Researcher: The target is a Vibrio protein containing a transcription elongation factor GreA/GreB C-terminal domain, and the binder is a nanobody, numbered sequentially rather than by an antibody scheme.

Target sequence: MEDIYPYENFDIKRRANIGDRVKFFDEERNKSYQIILVSNKKSNPNDGLISIYSYLGSSIFRLSENDNFELYIFGEKRKYKIKNISHEKTINNKR

Starting nanobody: QVQLQESGGGLVQAGGSLRLSCTTSGFDFDDYPISWFRQAPGEEREFVGEIASIFGETRYADSVKGRFTISRDNAKNTFYLQMNSLKTEDTAVYYCARARSPRLSNSEEWYDPWGQGTQVTVSS

Modelled complex:
């Protein structure tokens, strides 16, 4: 009956990894984004395929839902919140 | 070795258009902001505009807003400066430069490397 503890369910968080679709939000600018994390070989930013080694991808890699991250754009700090991380079963990679 | 090379400069009549290119090599294209600067004879280098490393955001000096547009082509490792409605005061050598990090401002000291420059001359 106690196969799953409620505390363990709350502590088990998906961490953003290769193959995940990650949605995040800039609350100050009221703008939402989504990307798919990929390896360098599969990177295609125009299609939202973001390498875990890029500036954006490395800032998101291993974060969980509701984590915050920051980027600098034009020398100014912008704050983002991870809203959703889901496994992307099919990655439509184009060269 | 990180390199940038400008091209596309030339002589153009006032009111005309010209597109400059900045071909890059030796770094990941989407990791660094790229800026355009210009320098008229006897003047210090002047910031023209910058494209951020992510989201494609751009910003421009007030003197060129609405007339100049920065874009990039990831497949060609190339950034462009489209210059429209050119004025004689736009005459300068134009440089592209890579920001040393996304944390940096438009001050010259924060850019390395620089291209060699391309001359734009706007005749009246």
């Amino acid at each position: 009956m106690e196969d799953i503890y409620p505390y363990e369910n709350f502590d088990i968080k998906r961490r953003a990894n290769i193959g995940d679709r990650v949605k995040f939000f800039d609350e100050e600018r009221n703008k939402s984004y989504q990307i798919i994390l990929v390896s360098n070989k599969k990177s295609n930013p125009n299609d939202g395929l973001i390498s875990i080694y890029s500036y954006l991808g490395s800032s998101i890699f291993r974060l969980s839902e509701n984590d915050n991250f920051e980027l600098y754009i034009f020398g100014e700090k912008r704050k983002y919140k991870i809203k959703n991380i889901s496994h992307e079963k099919t990655i439509n990679n184009k060269r | 070795q990180v390199q940038l090379q400008e091209s596309g400069g030339g002589l153009v009549q006032a009111g005309g258009s010209l597109r400059l290119s900045c071909t890059t090599s030796g770094f990941d294209f989407d990791d660094y902001p790229i800026s355009w600067f210009r320098q008229a004879p006897g003047e210090e280098r002047e910031f023209v505009g910058e494209i951020a490393s992510i989201f494609g955001e751009t910003r421009y000096a007030d003197s060129v807003k609405g007339r100049f547009t920065i874009s990039r082509d990831n497949a060609k490792n190339t950034f462009y400066l489209q210059m429209n409605s050119l004025k004689t005061e736009d005459t300068a050598v134009y440089y592209c430069a890579r920001a040393r990090s996304p944390r940096l401002s438009n001050s010259e000291e924060w850019y390395d490397p620089w291209g060699q420059g391309t001359q734009v001359t706007v005749s009246s």

What is the site like?

Modeller: It spans strands, helices and loops rich in aromatic residues. All structures and binding outcomes here are computed predictions, not measurements. In the starting binder's CDR2 loop, Phe55 sits among target Phe24, Tyr33, Leu71, Ile73 and Tyr80, while binder Glu50, Ala52, Glu57 and Arg59 surround target Phe74.

Researcher: What does serine 101 to isoleucine, in CDR3, do?

Modeller: The design ranks worse. Ser101 has no stable target contact, and the variant cannot be placed reliably, so contacts don't explain the loss.

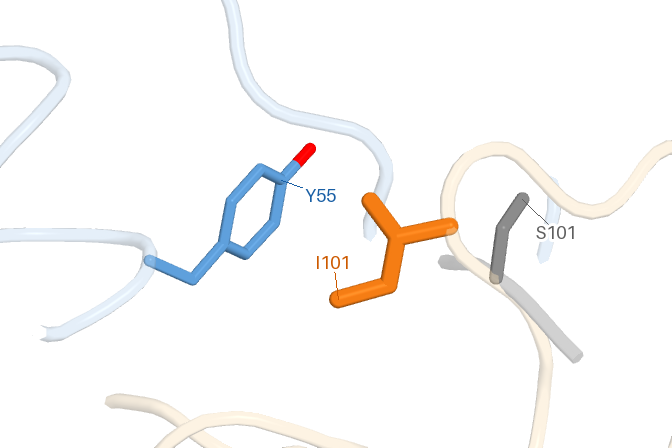
Serine 101 to isoleucine near target Tyr55, with the old side chain gray, the new one orange and target residues blue. Dashes in these pictures mark polar contacts in a single prediction; the text follows the consensus of the predictions, so the two can differ.

Researcher: And arginine 59 to tryptophan, in CDR2?

Modeller: Predicted binding is much weaker. Arg59 lies against target Phe74, and with tryptophan no convincing complex forms. A rigid double ring may not fit where a flexible chain does.

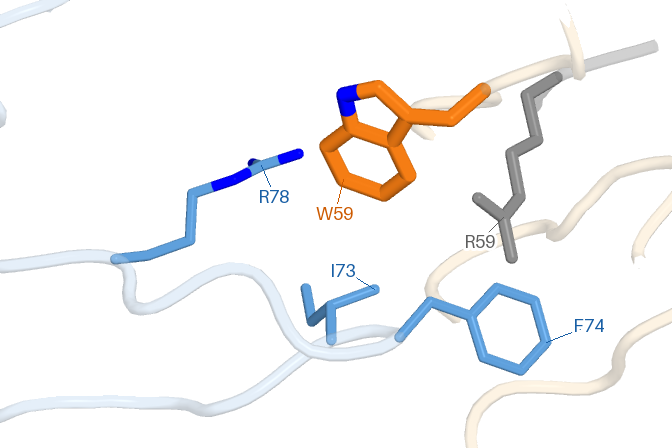
Arginine 59 to tryptophan, with target Ile73, Phe74 and Arg78.

Researcher: What about phenylalanine 55 to valine with glutamate 57 to arginine?

Modeller: That ranks far worse, with no dependable pose. Valine shrinks the side chain filling the target's aromatic cluster, and arginine reverses a charge that pairs with target Arg78. Either could be responsible.

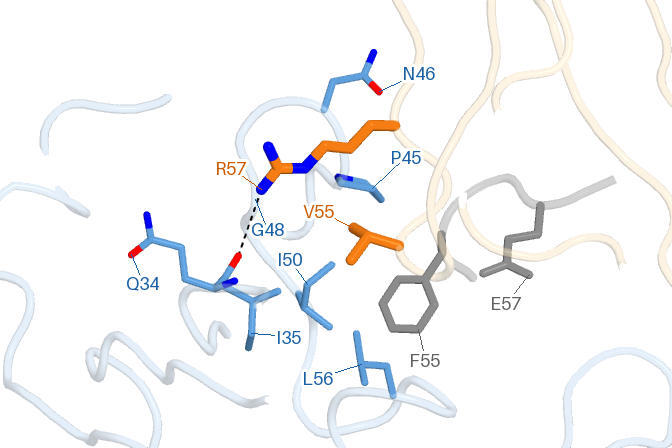
Phenylalanine 55 to valine and glutamate 57 to arginine, with target residues including Ile35, Pro45, Ile50 and Leu56.

Researcher: How does glutamate 50 to proline fare?

Modeller: Predicted binding is reduced. Glu50 rests on target Phe74, whereas the variant's placement is uncertain. Proline may distort the backbone at the start of CDR2.

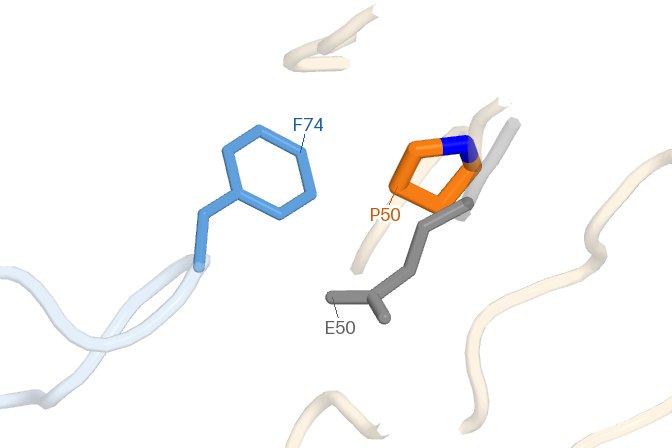
Glutamate 50 to proline, with target Phe74.

Researcher: Suppose phenylalanine 29 to tyrosine, in CDR1, accompanies serine 101 to isoleucine?

Modeller: The modelled interface improves, and this becomes the working design. Neither old residue holds a contact, but Tyr29 meets target Asn40 and Ile101 meets target Tyr55. The binder shifts, adding a hydrogen bond from its Asp31 to the backbone of target Leu56 and a salt bridge from its Arg59 to target Glu76, while giving up some packing elsewhere. Since Ile101 alone ranks worse, the gain seems to need Tyr29, by itself or in combination.

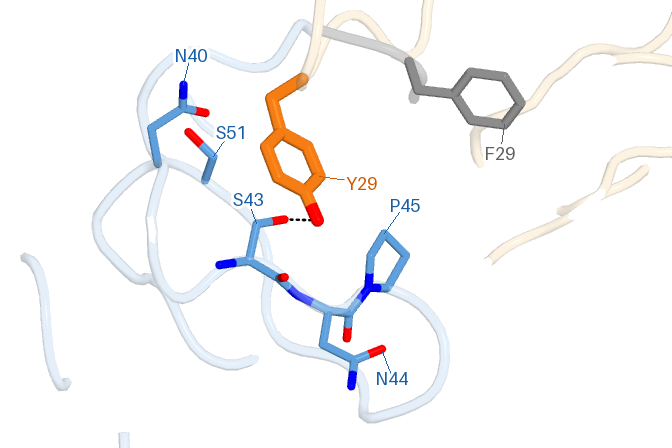
Phenylalanine 29 to tyrosine, with the old binder overlaid on the new pose near target Asn40, Ser43 and Pro45.

Researcher: What follows from arginine 103 to proline, in CDR3?

Modeller: The modelled interface deteriorates sharply. Arg103 now leans on target Phe74, while proline only grazes target Tyr72 and Gly75, and binder Arg59 loses its salt bridge. Lost reach and a stiffer loop may both matter.

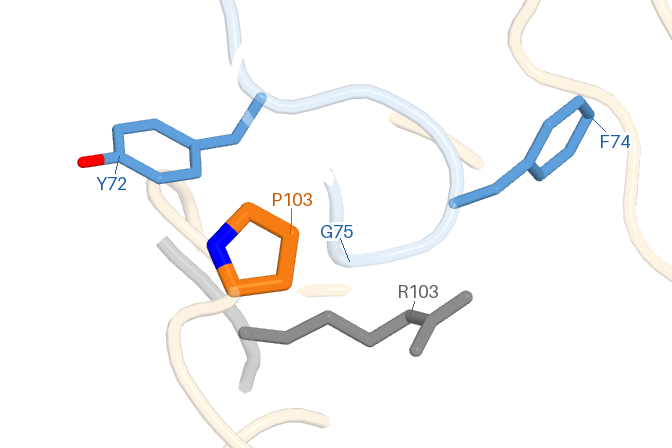
Arginine 103 to proline, with target Tyr72, Phe74 and Gly75.

Researcher: And tyrosine 29 to phenylalanine with isoleucine 54 to leucine, in CDR2?

Modeller: Predicted binding is greatly reduced. In the working design, Tyr29 touches target Asn40 and Ile54 touches target Tyr55 and Leu56. The variant has no trustworthy pose, and this round cannot separate the missing hydroxyl from the altered branching.

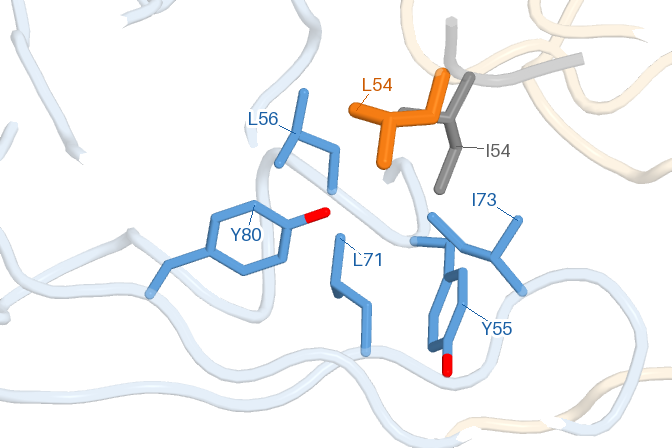
Isoleucine 54 to leucine, with target Tyr55, Leu56, Leu71, Ile73 and Tyr80.

Researcher: What about proline 33 to tyrosine, in CDR1?

Modeller: Predicted binding is stronger, and the change is kept. Proline makes no lasting contact, but tyrosine lies against target Phe74 and hydrogen bonds to its backbone, which plausibly explains the gain. Binder Ile54 also reaches target Ile73, and binder Pro102 moves from target Tyr72 to Tyr55. Binder Arg59 loses its bridge to target Glu76 but escapes the like charge of target Arg78.

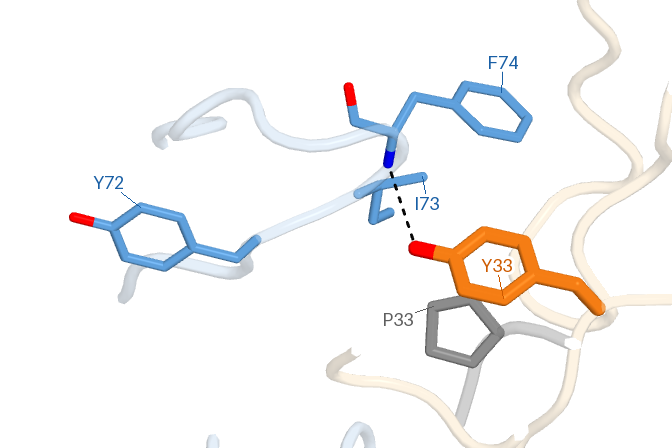
Proline 33 to tyrosine, with target Tyr72, Ile73 and Phe74.

Researcher: Then aspartate 31 to serine with tyrosine 33 to glutamine?

Modeller: The pair ranks worse, and the pose moves. Serine loses Asp31's hydrogen bonds to the backbone of target Tyr55 and Leu56. Glutamine bonds to the backbone of target Tyr72 and Phe74 but lacks tyrosine's ring packing. Either loss could outweigh the new contacts.

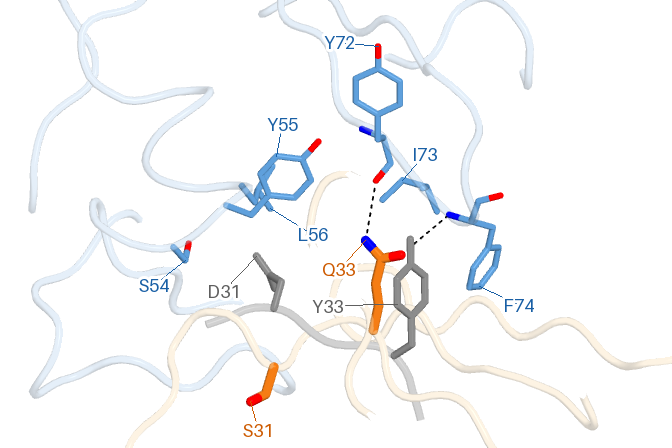
Aspartate 31 to serine and tyrosine 33 to glutamine, with target residues including Tyr55, Leu56, Tyr72 and Phe74.

Researcher: How about tyrosine 29 to aspartate?

Modeller: Predicted binding is essentially unchanged. Tyr29 now contacts target Asn40 and Tyr53, while aspartate holds neither, suggesting that this packing contributes little here.

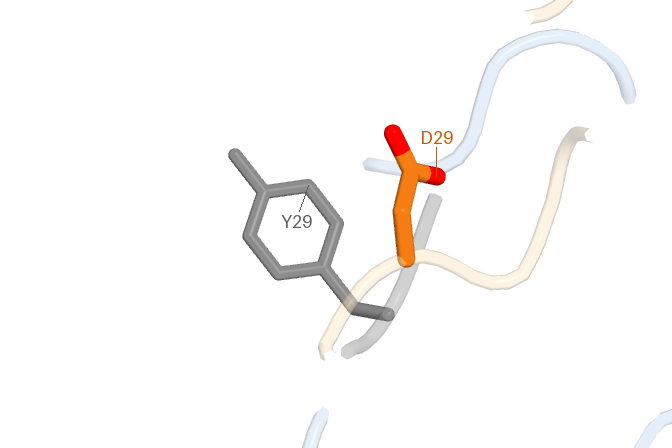
Tyrosine 29 to aspartate, with the old binder overlaid on the new pose and no target residue close enough to draw.

Researcher: And tyrosine 29 to glycine?

Modeller: It ranks about level, so Tyr29 stays. Glycine merely brushes target Asn40, Ser43, Ser51 and Ser54, so this polar patch apparently needs no ring.

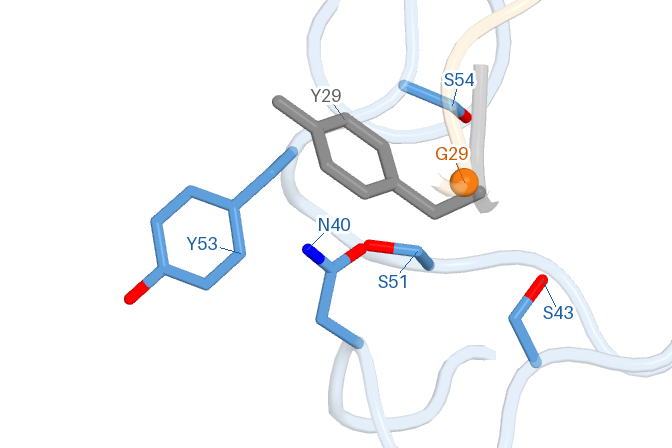
Tyrosine 29 to glycine, with target Asn40, Ser43, Ser51, Tyr53 and Ser54.

Researcher: What does phenylalanine 55 to valine do alone?

Modeller: Predicted binding is far weaker. Phe55 nestles among target Phe24, Tyr33, Leu56, Leu71, Ile73 and Tyr80, and the variant finds no reliable placement. Valine is hydrophobic too, but probably too small to span that cluster.

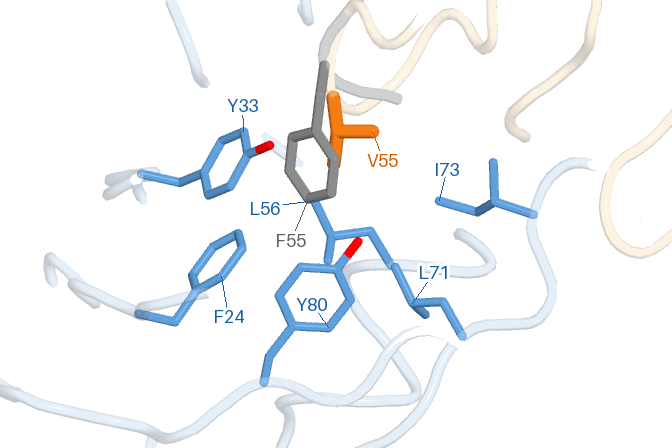
Phenylalanine 55 to valine, with target Phe24, Tyr33, Leu56, Leu71, Ile73 and Tyr80.

Researcher: And alanine 52 to aspartate with phenylalanine 55 to leucine?

Modeller: That ranks much worse. Ala52 sits against target Phe74, which aspartate scarcely reaches, and leucine loses target Leu56 and Leu71. Polar contacts appear elsewhere, but binder Ile54 loses packing and binder Glu57 parts from target Arg78. A charge beside hydrophobic residues, an underfilled cluster, or both may be the cause.

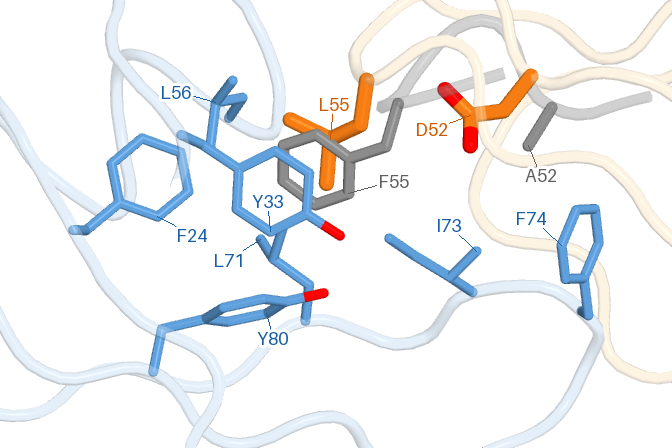
Alanine 52 to aspartate and phenylalanine 55 to leucine, with target residues including Phe24, Leu56, Leu71, Ile73 and Phe74.

Researcher: What about alanine 52 to tryptophan?

Modeller: Predicted binding is improved, and Trp52 joins the working design. Where alanine touches target Phe74, the large indole covers target Leu71 and Ile73, probably burying more hydrophobic surface. Binder Asp31 and Ile54 let go of target Tyr55, while binder Tyr29, Asp30 and Ile54 gain contacts with target Ser43, Ser54 and Ile50, respectively.

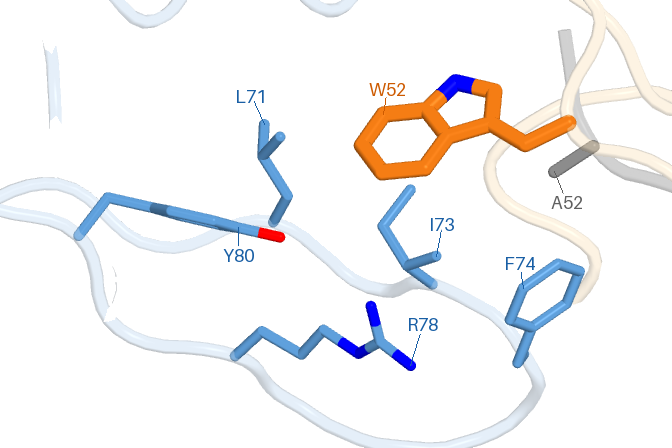
Alanine 52 to tryptophan, with target Leu71, Ile73, Phe74, Arg78 and Tyr80.

Researcher: How does aspartate 30 to asparagine, in CDR1, fare with arginine 59 to glycine?

Modeller: The modelled interface deteriorates greatly. Asp30 touches target Ser54 and hydrogen bonds to the backbone of target Tyr55, and asparagine does neither. Glycine gives up most of Arg59's contact with target Phe74. The two effects cannot be separated.

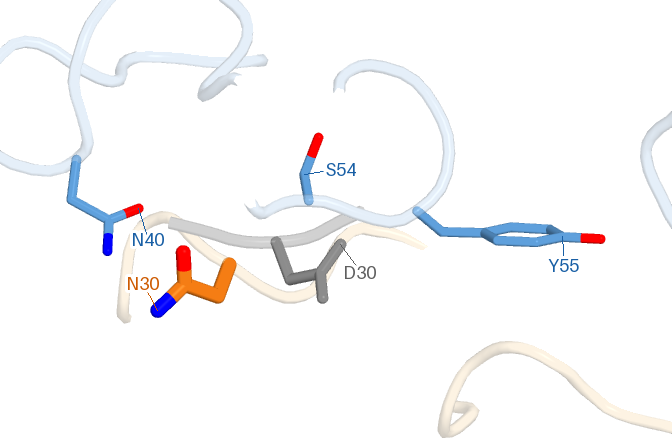
Aspartate 30 to asparagine, with target Asn40, Ser54 and Tyr55.

Researcher: And tyrosine 29 to phenylalanine by itself?

Modeller: The ranking hardly moves, and Tyr29 is retained. Contact with target Asn40 goes, but the hydrogen bond to target Ser43 survives, as it uses the binder's backbone.

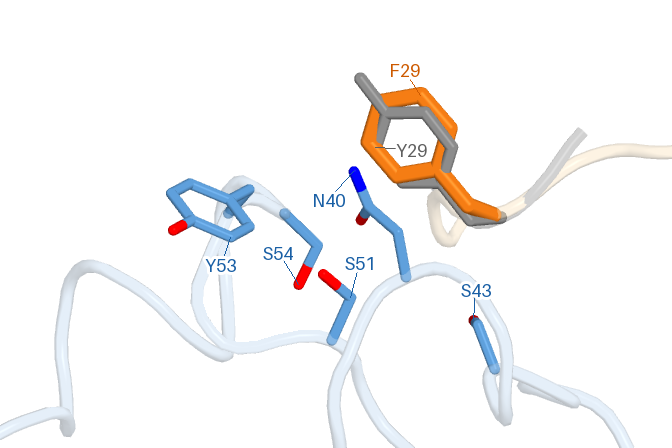
Tyrosine 29 to phenylalanine, with target Asn40, Ser43, Ser51, Tyr53 and Ser54.

Researcher: What happens with isoleucine 54 to valine?

Modeller: Predicted binding is about the same, so Ile54 remains. Both of these beta-branched residues contact target Pro45 and Ile50, and the extra carbon seems dispensable.

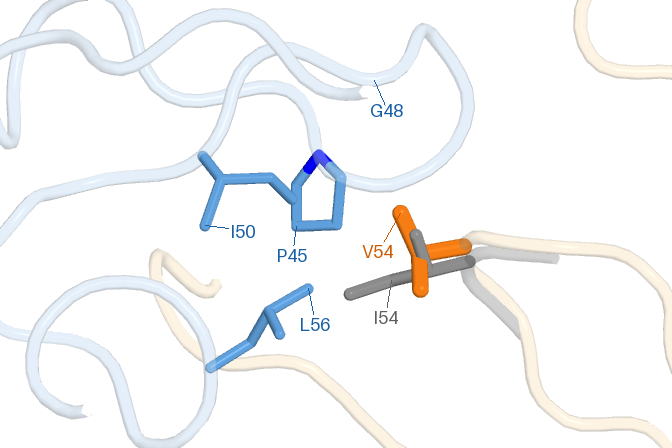
Isoleucine 54 to valine, with target Pro45, Gly48, Ile50 and Leu56.

Researcher: And aspartate 30 to glutamine?

Modeller: This leaves predicted binding effectively unchanged and is not adopted. Glutamine preserves the contact with target Ser54 and the bond to the backbone of target Tyr55, so a negative charge appears unnecessary.

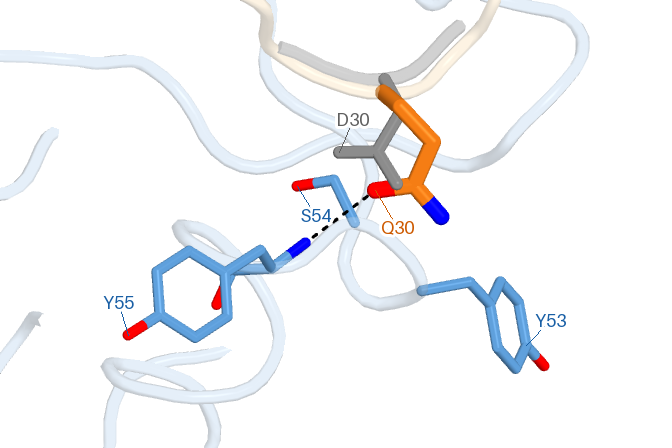
Aspartate 30 to glutamine, with target Tyr53, Ser54 and Tyr55.

Researcher: What about glutamate 57 to phenylalanine?

Modeller: It ranks far worse. Glu57 forms salt bridges with target Lys31 and Arg78, hydrogen bonds to target Tyr33 and touches target Phe74. Phenylalanine cannot supply those polar bonds, which may be why no credible pose emerges.

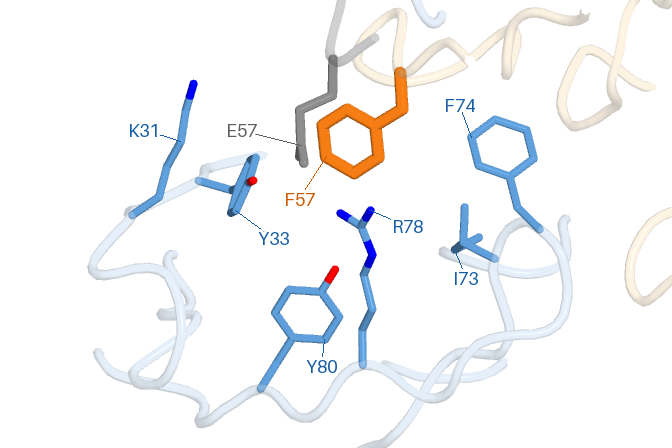
Glutamate 57 to phenylalanine, with target residues including Lys31, Tyr33, Phe74 and Arg78.

Researcher: Which design ranks best overall?

Modeller: The one carrying phenylalanine 29 to tyrosine, proline 33 to tyrosine, alanine 52 to tryptophan and serine 101 to isoleucine. It ranks far better than the start, and its interface is predicted with confidence.

Final nanobody: QVQLQESGGGLVQAGGSLRLSCTTSGFDYDDYYISWFRQAPGEEREFVGEIWSIFGETRYADSVKGRFTISRDNAKNTFYLQMNSLKTEDTAVYYCARARIPRLSNSEEWYDPWGQGTQVTVSS

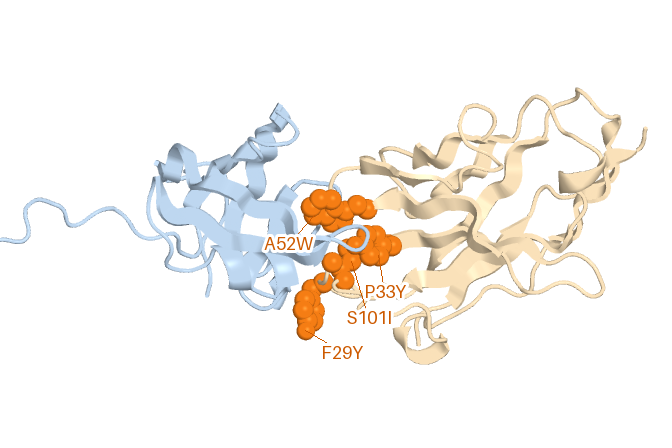
The whole final complex, with the target pale blue, the binder pale orange and side chains that differ from the start as orange spheres.

Researcher: So what does this target want from a binder?

Modeller: The predictions favor an aromatic core: binder Phe55 against target Phe24, Tyr33, Ile35 and Leu56, binder Trp52 over target Leu71 and Ile73, and binder Tyr33 on target Phe74, which binder Glu50 and Arg59 also flank. Beside that core, they favor an acidic residue at binder position 57, pairing with target Lys31 and Arg78.

Around the edge, binder Ile101, Pro102 and Leu104 cover target Tyr55 and Tyr72, although Ile101 arrives only as part of a pair. Binder position 30 accepts aspartate or glutamine for bonding to the target backbone, position 54 accepts isoleucine or valine, and position 29 is tolerant in the later designs.

The predictions argue against shrinking binder Phe55, removing the acid at 57, putting tryptophan at 59, or introducing proline at 50 or 103. Added bulk appears to pay where a small residue faces hydrophobic surface, and to cost where it displaces a charged side chain already engaged with the target.